The target is a DUF3846 domain-containing protein from Bacillota.

Target sequence: MGKIKVVIKKIGRNPIVTIIEDDLKTAQRIVKGRIEIVSVANGIDMIVNEEGKLNGSEPNFYIAQNGYTDLIFGDVLFTGVDYEEGTQISLTDGQIQYVLDWLNNCRKPKGDEQGEEFIRYYIDI

Starting antibody Fv, with heavy (HC) and light (LC) chains each numbered sequentially: VH: QVQLQESGAGLVKPSETLSLTCGVAGGLGGFRRLSWIRQPPGKGLEWIGEINRFRFAFYNPSLKSRVTISVDTSKSQFSLKLSSVTAADTAVYYCARRDVDESTGGALVYWGQGTLVTVSS VL: DIQMTQSPSILSASVGDRVTITCRASQSKWLIVAWYQQKPGKAPTLVIYDAKYLASGVPSRFSGTESGTEFTLTISSLQPDDFATYYCQQRDGHFLTFGQGTKLEIK

Here is the predicted structure of the unmutated complex.
């Protein structure tokens, strides 16, 4: 039985620090679909719904990465990463604080953002 | 209809950089993951790496120090650079694309025909 | 990284035979498994996704199973078109790993 310490950011809610089962089904339940992984900092992954934009999920927050800007749809999950194995692990306490501070600086959607071009406060990656 | 085609030099000298481009007919719109895979003659498939829709590249750890994958959406292309090549890098190189949906499980559905790259002096 | 150990390396069989190819993952965390068929000189094609679902256009004689870290591809009655090399492939978040391949040859 494996459990990992994570941060969950639900649409319109403050992020929560919690412990979850370390399995694919649990991650899929949290993001409500197939997972897509975004590396947001050294040792930290953001896990999102791969289909969130396509399946009508509500927008959650904006990011900007590598010169590209995107809107994240649906609830998200943050985990640590084991770079040697490429697998998800618990966040450390320092990483949790980093994620919470990072989310505090993201821009929330206003309900009128549509299309391919967005302006936002972003999580610096 | 999505079609992928590899292009680049078929012969590369040792210690030089292997450089390939994959054109994606039908465009790159909506892509989830764009991958490079290679296959040495008579051997199995080896994943080199992929780049996701957020432009993060993930590389095979055994190749990471030598590989770069990049995307040019304006040209509907993505590329592979592999530096400091040796004879062990001789292989057929494939580009591939996976679109995430329920009917494919995010598997590698679209493949190029492959291009042989020979590393020889 | 996660290793995929595929067996057997070579499988000799006759038309009509039932064959099974096995892959074992070195870990069980967050595995998403697919099976591919490759004919000489051609790119691989998808046979099974999510360990057990047939890709579009794949005959129902193909099936896949999973149990823990073990994954199987079964062909219930071989046809001439099925003689090829088969690869399992896993995705675990960051990396993709192929098995070593199984060459399915006519006996």
């Amino acid at each position: 039985m494996g459990k990992i310490k994570v941060v969950i950011k639900k649409i319109g809610r403050n992020p929560i620090v919690t412990i979850i089962e370390d399995d694919l089904k649990t991650a899929q339940r949290i993001v409500k679909g197939r997972i897509e992984i975004v590396s947001v900092a050294n040792g930290i992954d953001m896990i999102v719904n791969e289909e969130g934009k396509l399946n009508g999920s509500e927008p959650n927050f904006y990011i900007a990465q590598n010169g590209y800007t995107d809107l994240i749809f649906g609830d998200v999950l943050f985990t640590g990463v084991d770079y040697e194995e490429g697998t998800q692990i618990s966040l450390t306490d320092g990483q949790i604080q980093y994620v919470l501070d990072w989310l505090n600086n993201c821009r929330k959607p206003k309900g009128d953002e549509q299309g391919e071009e967005f302006i936002r406060y972003y999580i610096d990656i | 209809q999505v079609q992928l085609q590899e292009s680049g030099a078929g012969l590369v000298k040792p210690s030089e950089t292997l450089s390939l481009t994959c054109g994606v007919a039908g465009g790159l719109g909506g892509f989830r993951r764009l991958s490079w895979i290679r296959q040495p003659p008579g051997k199995g498939l080896e994943w080199i790496g992929e780049i996701n829709r957020f432009r993060f590249a993930f590389y095979n750890p055994s190749l990471k120090s030598r590989v770069t994958i990049s995307v040019d959406t304006s040209k509907s292309q993505f590329s592979l650079k592999l530096s400091s090549v040796t004879a062990a890098d001789t292989a057929v190189y494939y580009c591939a694309r996976r679109d995430v949906d329920e009917s494919t499980g995010g598997a590698l559905v679209y493949w190029g025909q492959g291009t042989l790259v020979t590393v020889s002096s | 990284d996660i290793q995929m150990t595929q067996s057997p390396s070579i499988l000799s069989a006759s038309v009509g035979d039932r064959v099974t190819i096995t892959c074992r993952a070195s870990q069980s965390k967050w595995l998403i498994v697919a099976w591919y068929q490759q004919k000489p000189g051609k790119a691989p094609t998808l046979v099974i996704y999510d360990a057990k679902y047939l890709a579009s256009g794949v005959p129902s004689r193909f099936s896949g199973t999973e149990s823990g870290t073990e994954f199987t591809l079964t062909i219930s009655s071989l046809q001439p078109d099925d003689f090829a090399t088969y690869y399992c492939q896993q995705r675990d978040g960051h990396f993709l790993t192929f098995g070593q391949g199984t060459k399915l040859e006519i006996k």

All structures and binding effects here are computed rather than measured, so they may be mistaken.

The first candidate combines HC Arg55Trp with LC Lys29Leu/Arg91His. In the starting design, our initial reference, HC Arg55 contacts target Asn66 and Tyr68, LC Lys29 salt-bridges to target Asp22 and hydrogen-bonds to the Gln88 backbone, and LC Arg91 grazes target Ile35 and Glu50. After these mutations, the binder is predicted to hold on far more loosely than the reference. It has no reliable pose. Leucine cannot keep the salt bridge, but any of the mutations could be responsible.

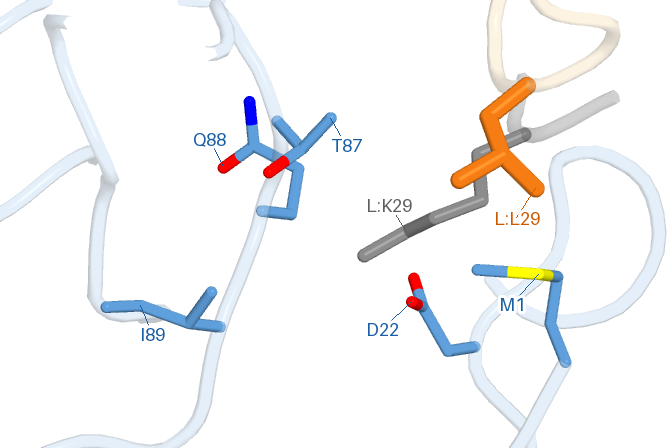
LC Lys29Leu near target Asp22 and Gln88, with the old side chain gray, the new one orange and target residues blue. Here and below, any dashes link polar atoms that lie close in one sampled model; some don't hold up in repeat predictions, and the text doesn't count them.

LC Trp30Tyr changes a ring that hydrogen-bonds to target Asp22 and nestles against Leu24, Ala27, Ile35 and Ile47. The result is predicted to be on par with the reference, which stays. The modelled pose is different, however, with the LC Tyr30 backbone bonding to target Asn14, so tyrosine may not suit the original hydrophobic patch.

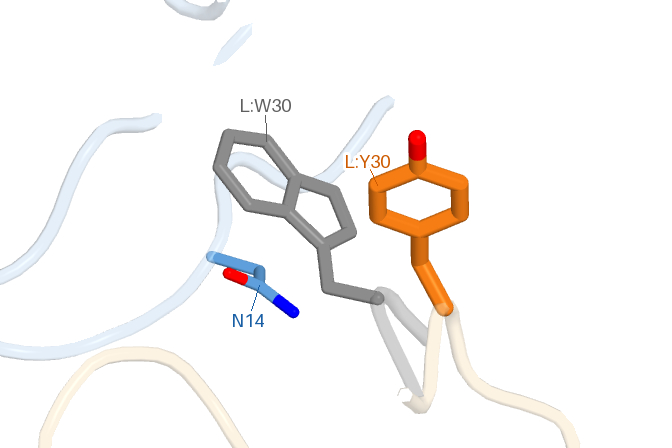
LC Trp30Tyr near target Asn14, with the old binder laid onto the new pose.

LC His94Gln replaces a histidine that lies against target Ile37 and Val81 and hydrogen-bonds to Asp45. Predicted target engagement falls sharply, and no dependable pose emerges. Glutamine can also form hydrogen bonds, so the ring's shape probably matters.

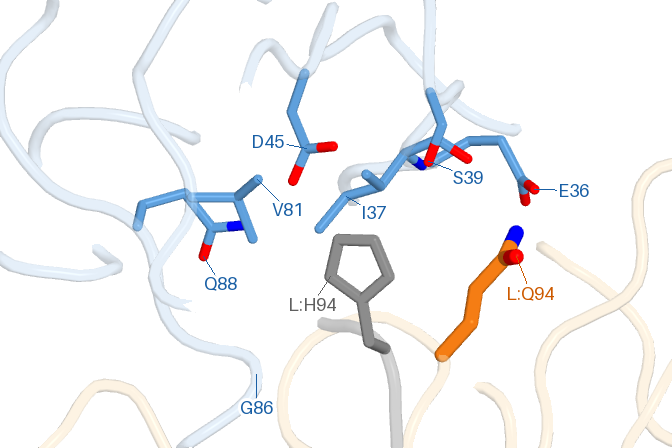
LC His94Gln laid onto the earlier pose, near target Ile37, Asp45 and Val81.

Next comes HC Arg32His with LC Gly93His/Phe95His. HC Arg32 bonds to the target's Glu50 backbone, LC Gly93 brushes target Ile37, and LC Phe95 rests on target Glu85 and Gly86. Between reference and variant, the better predicted binder is the reference. The variant cannot be placed with confidence, leaving the cause unresolved.

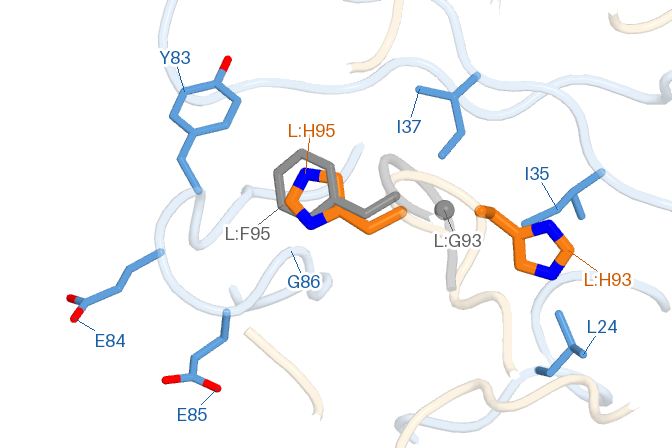
LC Gly93His/Phe95His near target Ile37, Glu85 and Gly86.

Another candidate pairs HC Phe56Tyr with LC Asp92Asn/His94Ile. HC Phe56 touches target Val38, Ser39 and Gln65, LC Asp92 skims target Glu85 to Thr87, and LC His94 bonds to target Asp45. With these installed, the binder is expected to prove superior, and it becomes the reference. HC Tyr56 meets target Ser39, LC Ile94 leans on target Gly86, and LC Asn92 bonds to that glycine's backbone. Removing a negative charge beside an acidic loop may help.

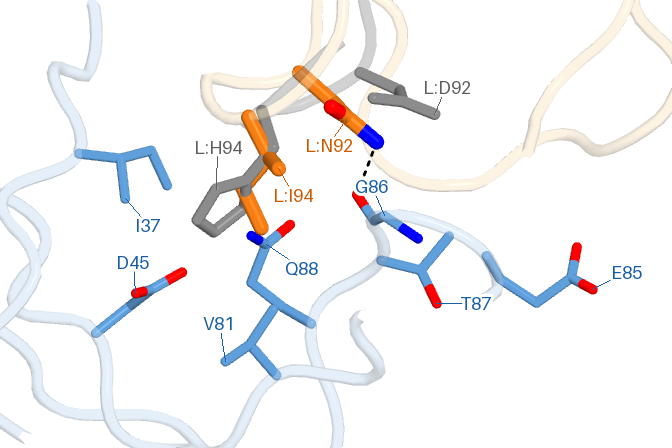
LC Asp92Asn/His94Ile near target Asp45, Glu85 and Gly86.

LC Asn92Asp reverts only the residue that bonds to the target's Gly86 backbone. The modelled grip is now far looser than the reference's, with no trustworthy pose, so asparagine stays. Its amide can donate a hydrogen bond, whereas aspartate's side chain cannot and is probably repelled by target Glu85.

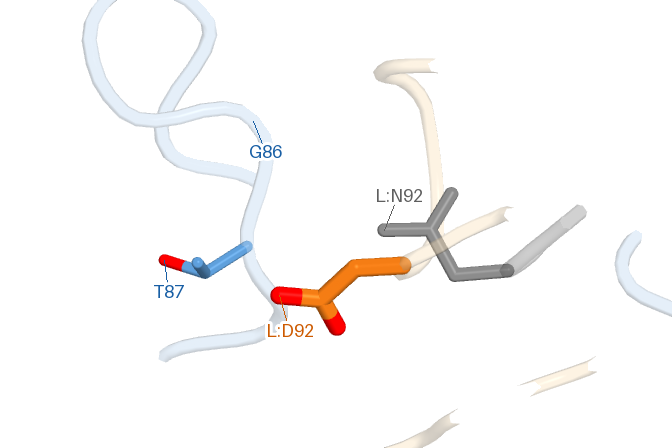
LC Asn92Asp near target Gly86 and Thr87.

HC Arg98Lys alters a residue in marginal contact with target Glu50. The prediction is a better binder, and this becomes the reference. Lysine settles against that glutamate in a salt bridge, perhaps because its compact charged tip fits more easily. Elsewhere, HC Phe54 gains contact with target Val40, while LC Gln27 loses its bond to target Glu85.

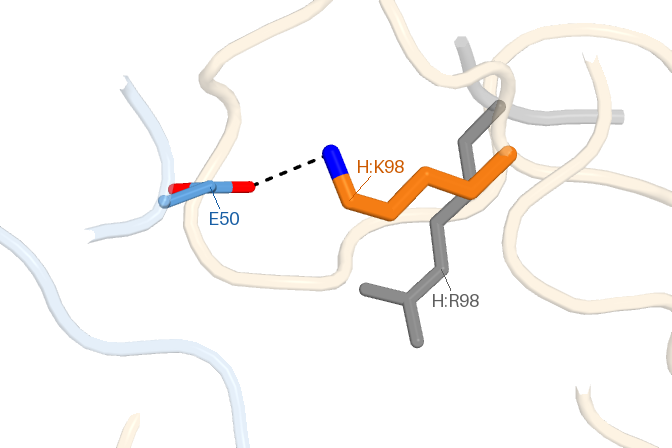
HC Arg98Lys near target Glu50.

LC Gly93Val adds a side chain where glycine lightly touches target Ile37, Gly86 and Gln88. Computed engagement is reduced relative to the reference. Valine reaches target Ile35 and Ile37, but the pose shifts and HC Arg32 loses a salt bridge to target Glu36. The extra bulk seems to disturb how the binder sits.

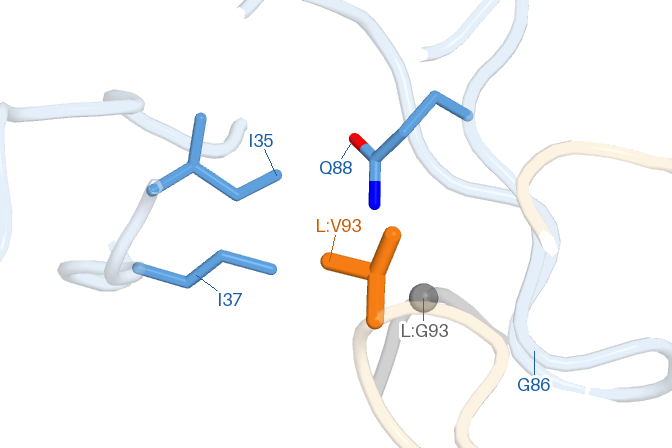
LC Gly93Val near target Ile35 and Ile37.

HC Tyr56Ser removes a ring that now lies along target Ser39, Val40 and Ala41 and bonds to the Val40 backbone. Neither design is predicted to be the clearly better binder, so the reference stays. Serine bonds to the target's Ser39 backbone instead, and other contacts rearrange, suggesting that the ring is dispensable.

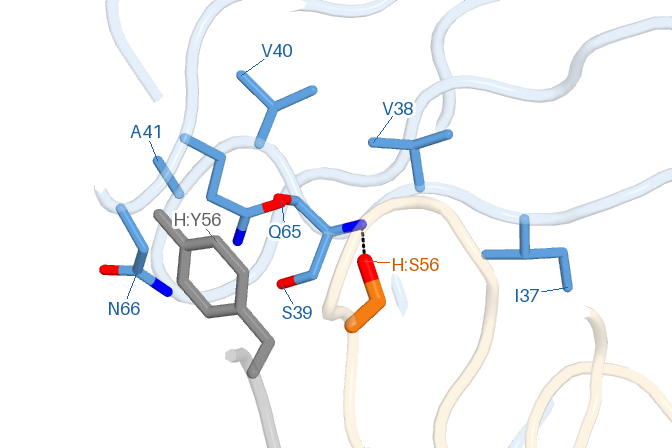
HC Tyr56Ser near target Ser39, Val40 and Ala41.

HC Leu28Ala/Tyr56Trp with LC Asn92His changes that tyrosine again. HC Leu28 has no lasting target contact, and LC Asn92 now only skims target Gly86 and Thr87. This binder is expected to prove about equivalent, and the reference is kept. HC Trp56 spans target Ser39 to Asn42 and bonds to Gln65 and the Ser39 backbone, while LC His92 makes little contact. The added contacts bring no evident net gain.

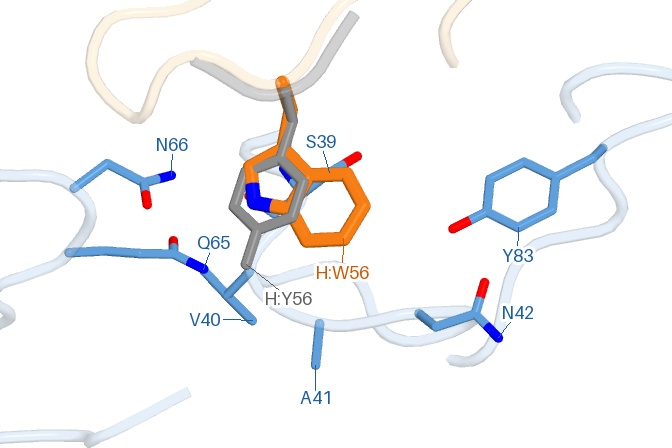
HC Tyr56Trp near target Ser39, Asn42 and Gln65.

HC Arg33Ser/Arg55Tyr comes with LC Gly93Leu. HC Arg33 salt-bridges to target Glu36, HC Arg55 rests on target Asn66, and LC Gly93 sits near target Ile37. After these mutations, the predicted hold is looser than the reference's. HC Ser33 has no stable contact, HC Tyr55 meets target Tyr68, and LC Leu93 reaches target Ile35, Ile37 and Ile47. The lost salt bridge or the bulk at LC 93 could explain the decline.

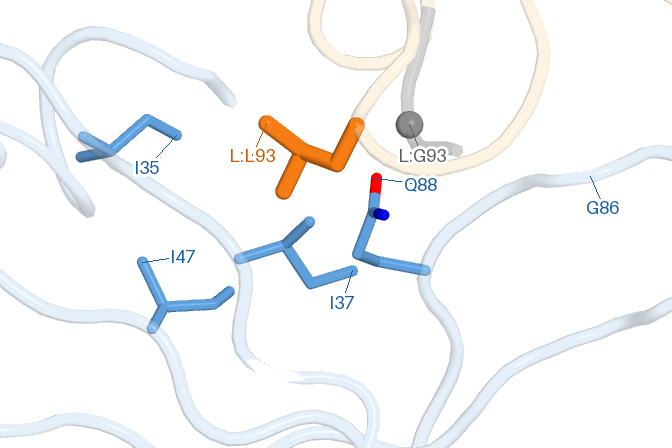
LC Gly93Leu near target Ile35, Ile37 and Ile47.

LC Ile94His puts histidine back where isoleucine touches target Val81, Tyr83 and Gly86. This is predicted to bind better, and it becomes the reference. Histidine keeps isoleucine's backbone bond to target Gly86, lies against Ile37 and regains the hydrogen bond to Asp45. A ring that both packs and bonds plausibly explains its advantage over isoleucine and glutamine.

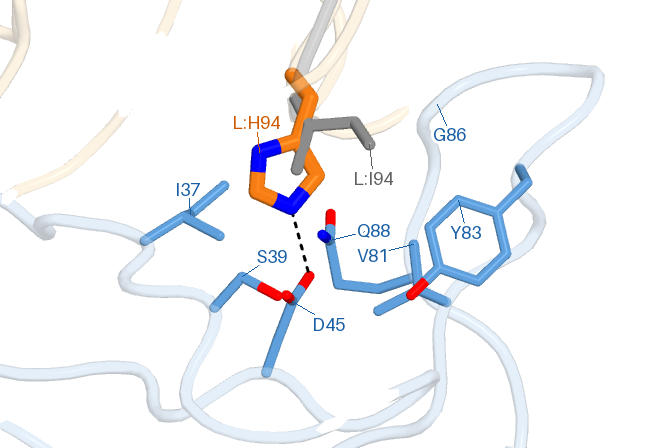
LC Ile94His near target Ile37, Asp45 and Gly86.

LC Trp30Lys/Tyr53Gln/Asn92Thr replaces the tryptophan covering target Ala27, Ile35 and Ile47, along with residues that graze target Arg34 and the Gly86 loop, respectively. Modelled engagement is greatly reduced. LC Lys30 salt-bridges to target Asp22 but leaves the hydrophobic patch, while the other replacements remain peripheral. Uncovering that patch is a likely cause, though it is not tested alone.

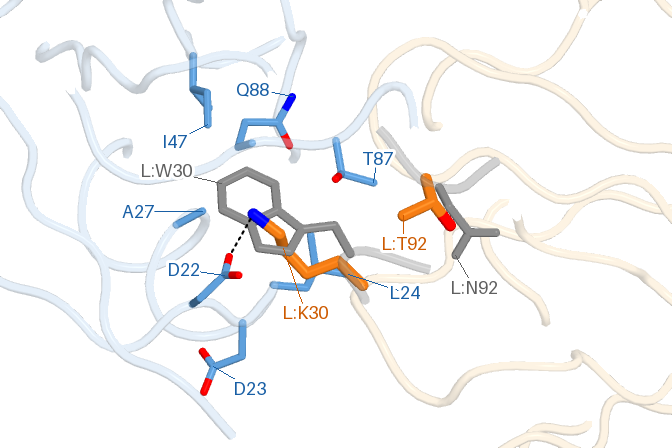
LC Trp30Lys/Asn92Thr near target Asp22, Ala27, Ile47 and Thr87.

HC Tyr56Phe is joined by LC Asp50Tyr/Gly93Lys. HC Tyr56 bonds to the target's Val40 backbone, LC Asp50 salt-bridges to target Arg34, and LC Gly93 brushes target Ile37 and Gln88. Of the two designs, the reference is by far the better predicted binder. HC Phe56 and LC Tyr50 still touch their partners but lose those polar interactions. LC Lys93 pairs with target Asp22, while LC Lys29 loses its bridge to it. Both the lost bonds and crowding may contribute.

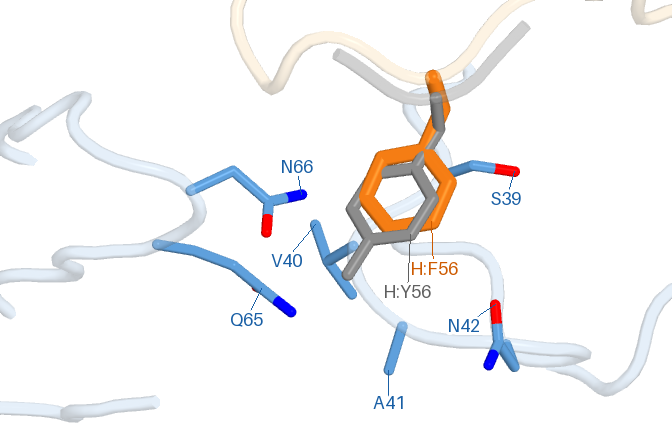
HC Tyr56Phe near target Ser39, Val40 and Ala41.

LC Gly93Tyr, on its own, replaces the glycine beside target Ile37, Gly86 and Gln88. With it installed, the binder is expected to prove far inferior. Like valine, tyrosine contacts target Ile35 and Ile37 and shifts the pose, and HC Asn52 trades its backbone partner from target Ser39 to Ile37. Space here appears limited.

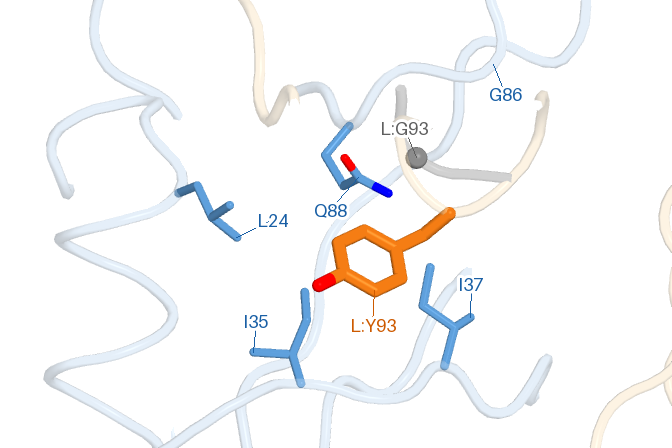
LC Gly93Tyr near target Ile35, Ile37 and Gln88.

HC Arg55Leu with LC Trp30Leu/Phe95Lys changes residues that touch, respectively, target Asn66, the patch around Ile35, and Glu84 to Gly86. The binder is predicted to hold on much more loosely than the reference. Without a credible pose, contacts cannot explain this, although leucine offers less surface than tryptophan and no side-chain hydrogen bond.

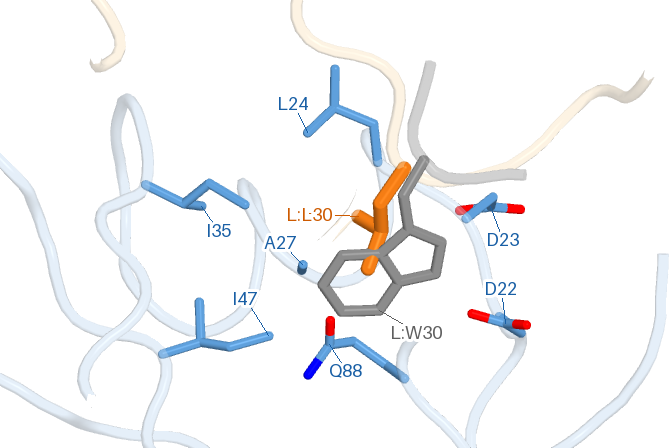
LC Trp30Leu near target Asp22, Ile35 and Ile47.

The best design overall carries HC Phe56Tyr/Arg98Lys and LC Asp92Asn, with LC His94 as it began, and is predicted to bind far better than the start.

Its sequence: VH: QVQLQESGAGLVKPSETLSLTCGVAGGLGGFRRLSWIRQPPGKGLEWIGEINRFRYAFYNPSLKSRVTISVDTSKSQFSLKLSSVTAADTAVYYCARKDVDESTGGALVYWGQGTLVTVSS VL: DIQMTQSPSILSASVGDRVTITCRASQSKWLIVAWYQQKPGKAPTLVIYDAKYLASGVPSRFSGTESGTEFTLTISSLQPDDFATYYCQQRNGHFLTFGQGTKLEIK

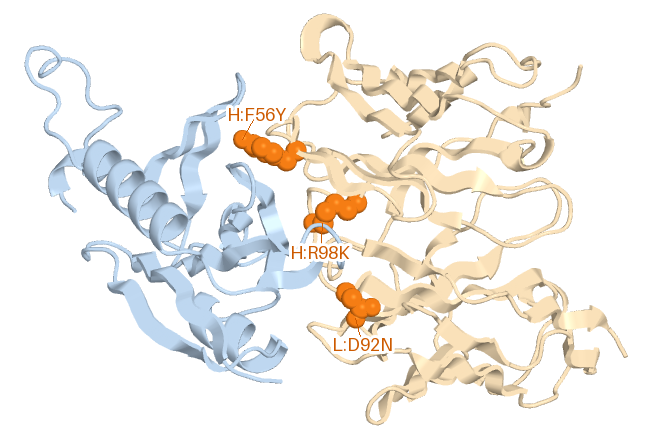
The whole final complex, with the target pale blue, the binder pale orange, and HC Phe56Tyr/Arg98Lys and LC Asp92Asn as orange spheres.

The predictions favor a binder that meets this largely acidic surface with well-placed positive charges: HC Lys98 at target Glu50, HC Arg32 and Arg53 at target Glu36, and LC Lys29 at target Asp22. LC Asp50 answers the target's basic Arg34. Of these, only HC Lys98 is tested alone. Aromatic rings supply much of the packing, with LC Trp30 over target Ile35 and Ile47, LC Phe95 on the target's Gly86 loop, and the untested HC Phe54 against target Val38 and Ile63.

They also favor histidine at LC 94 to reach target Asp45, glycine at LC 93, and a neutral residue such as asparagine at LC 92, while HC 56 accepts small or large hydrogen-bonding side chains. The things to avoid are a negative charge at LC 92, probably a nonaromatic residue at LC 30, and bulk at LC 93, even when it adds contacts.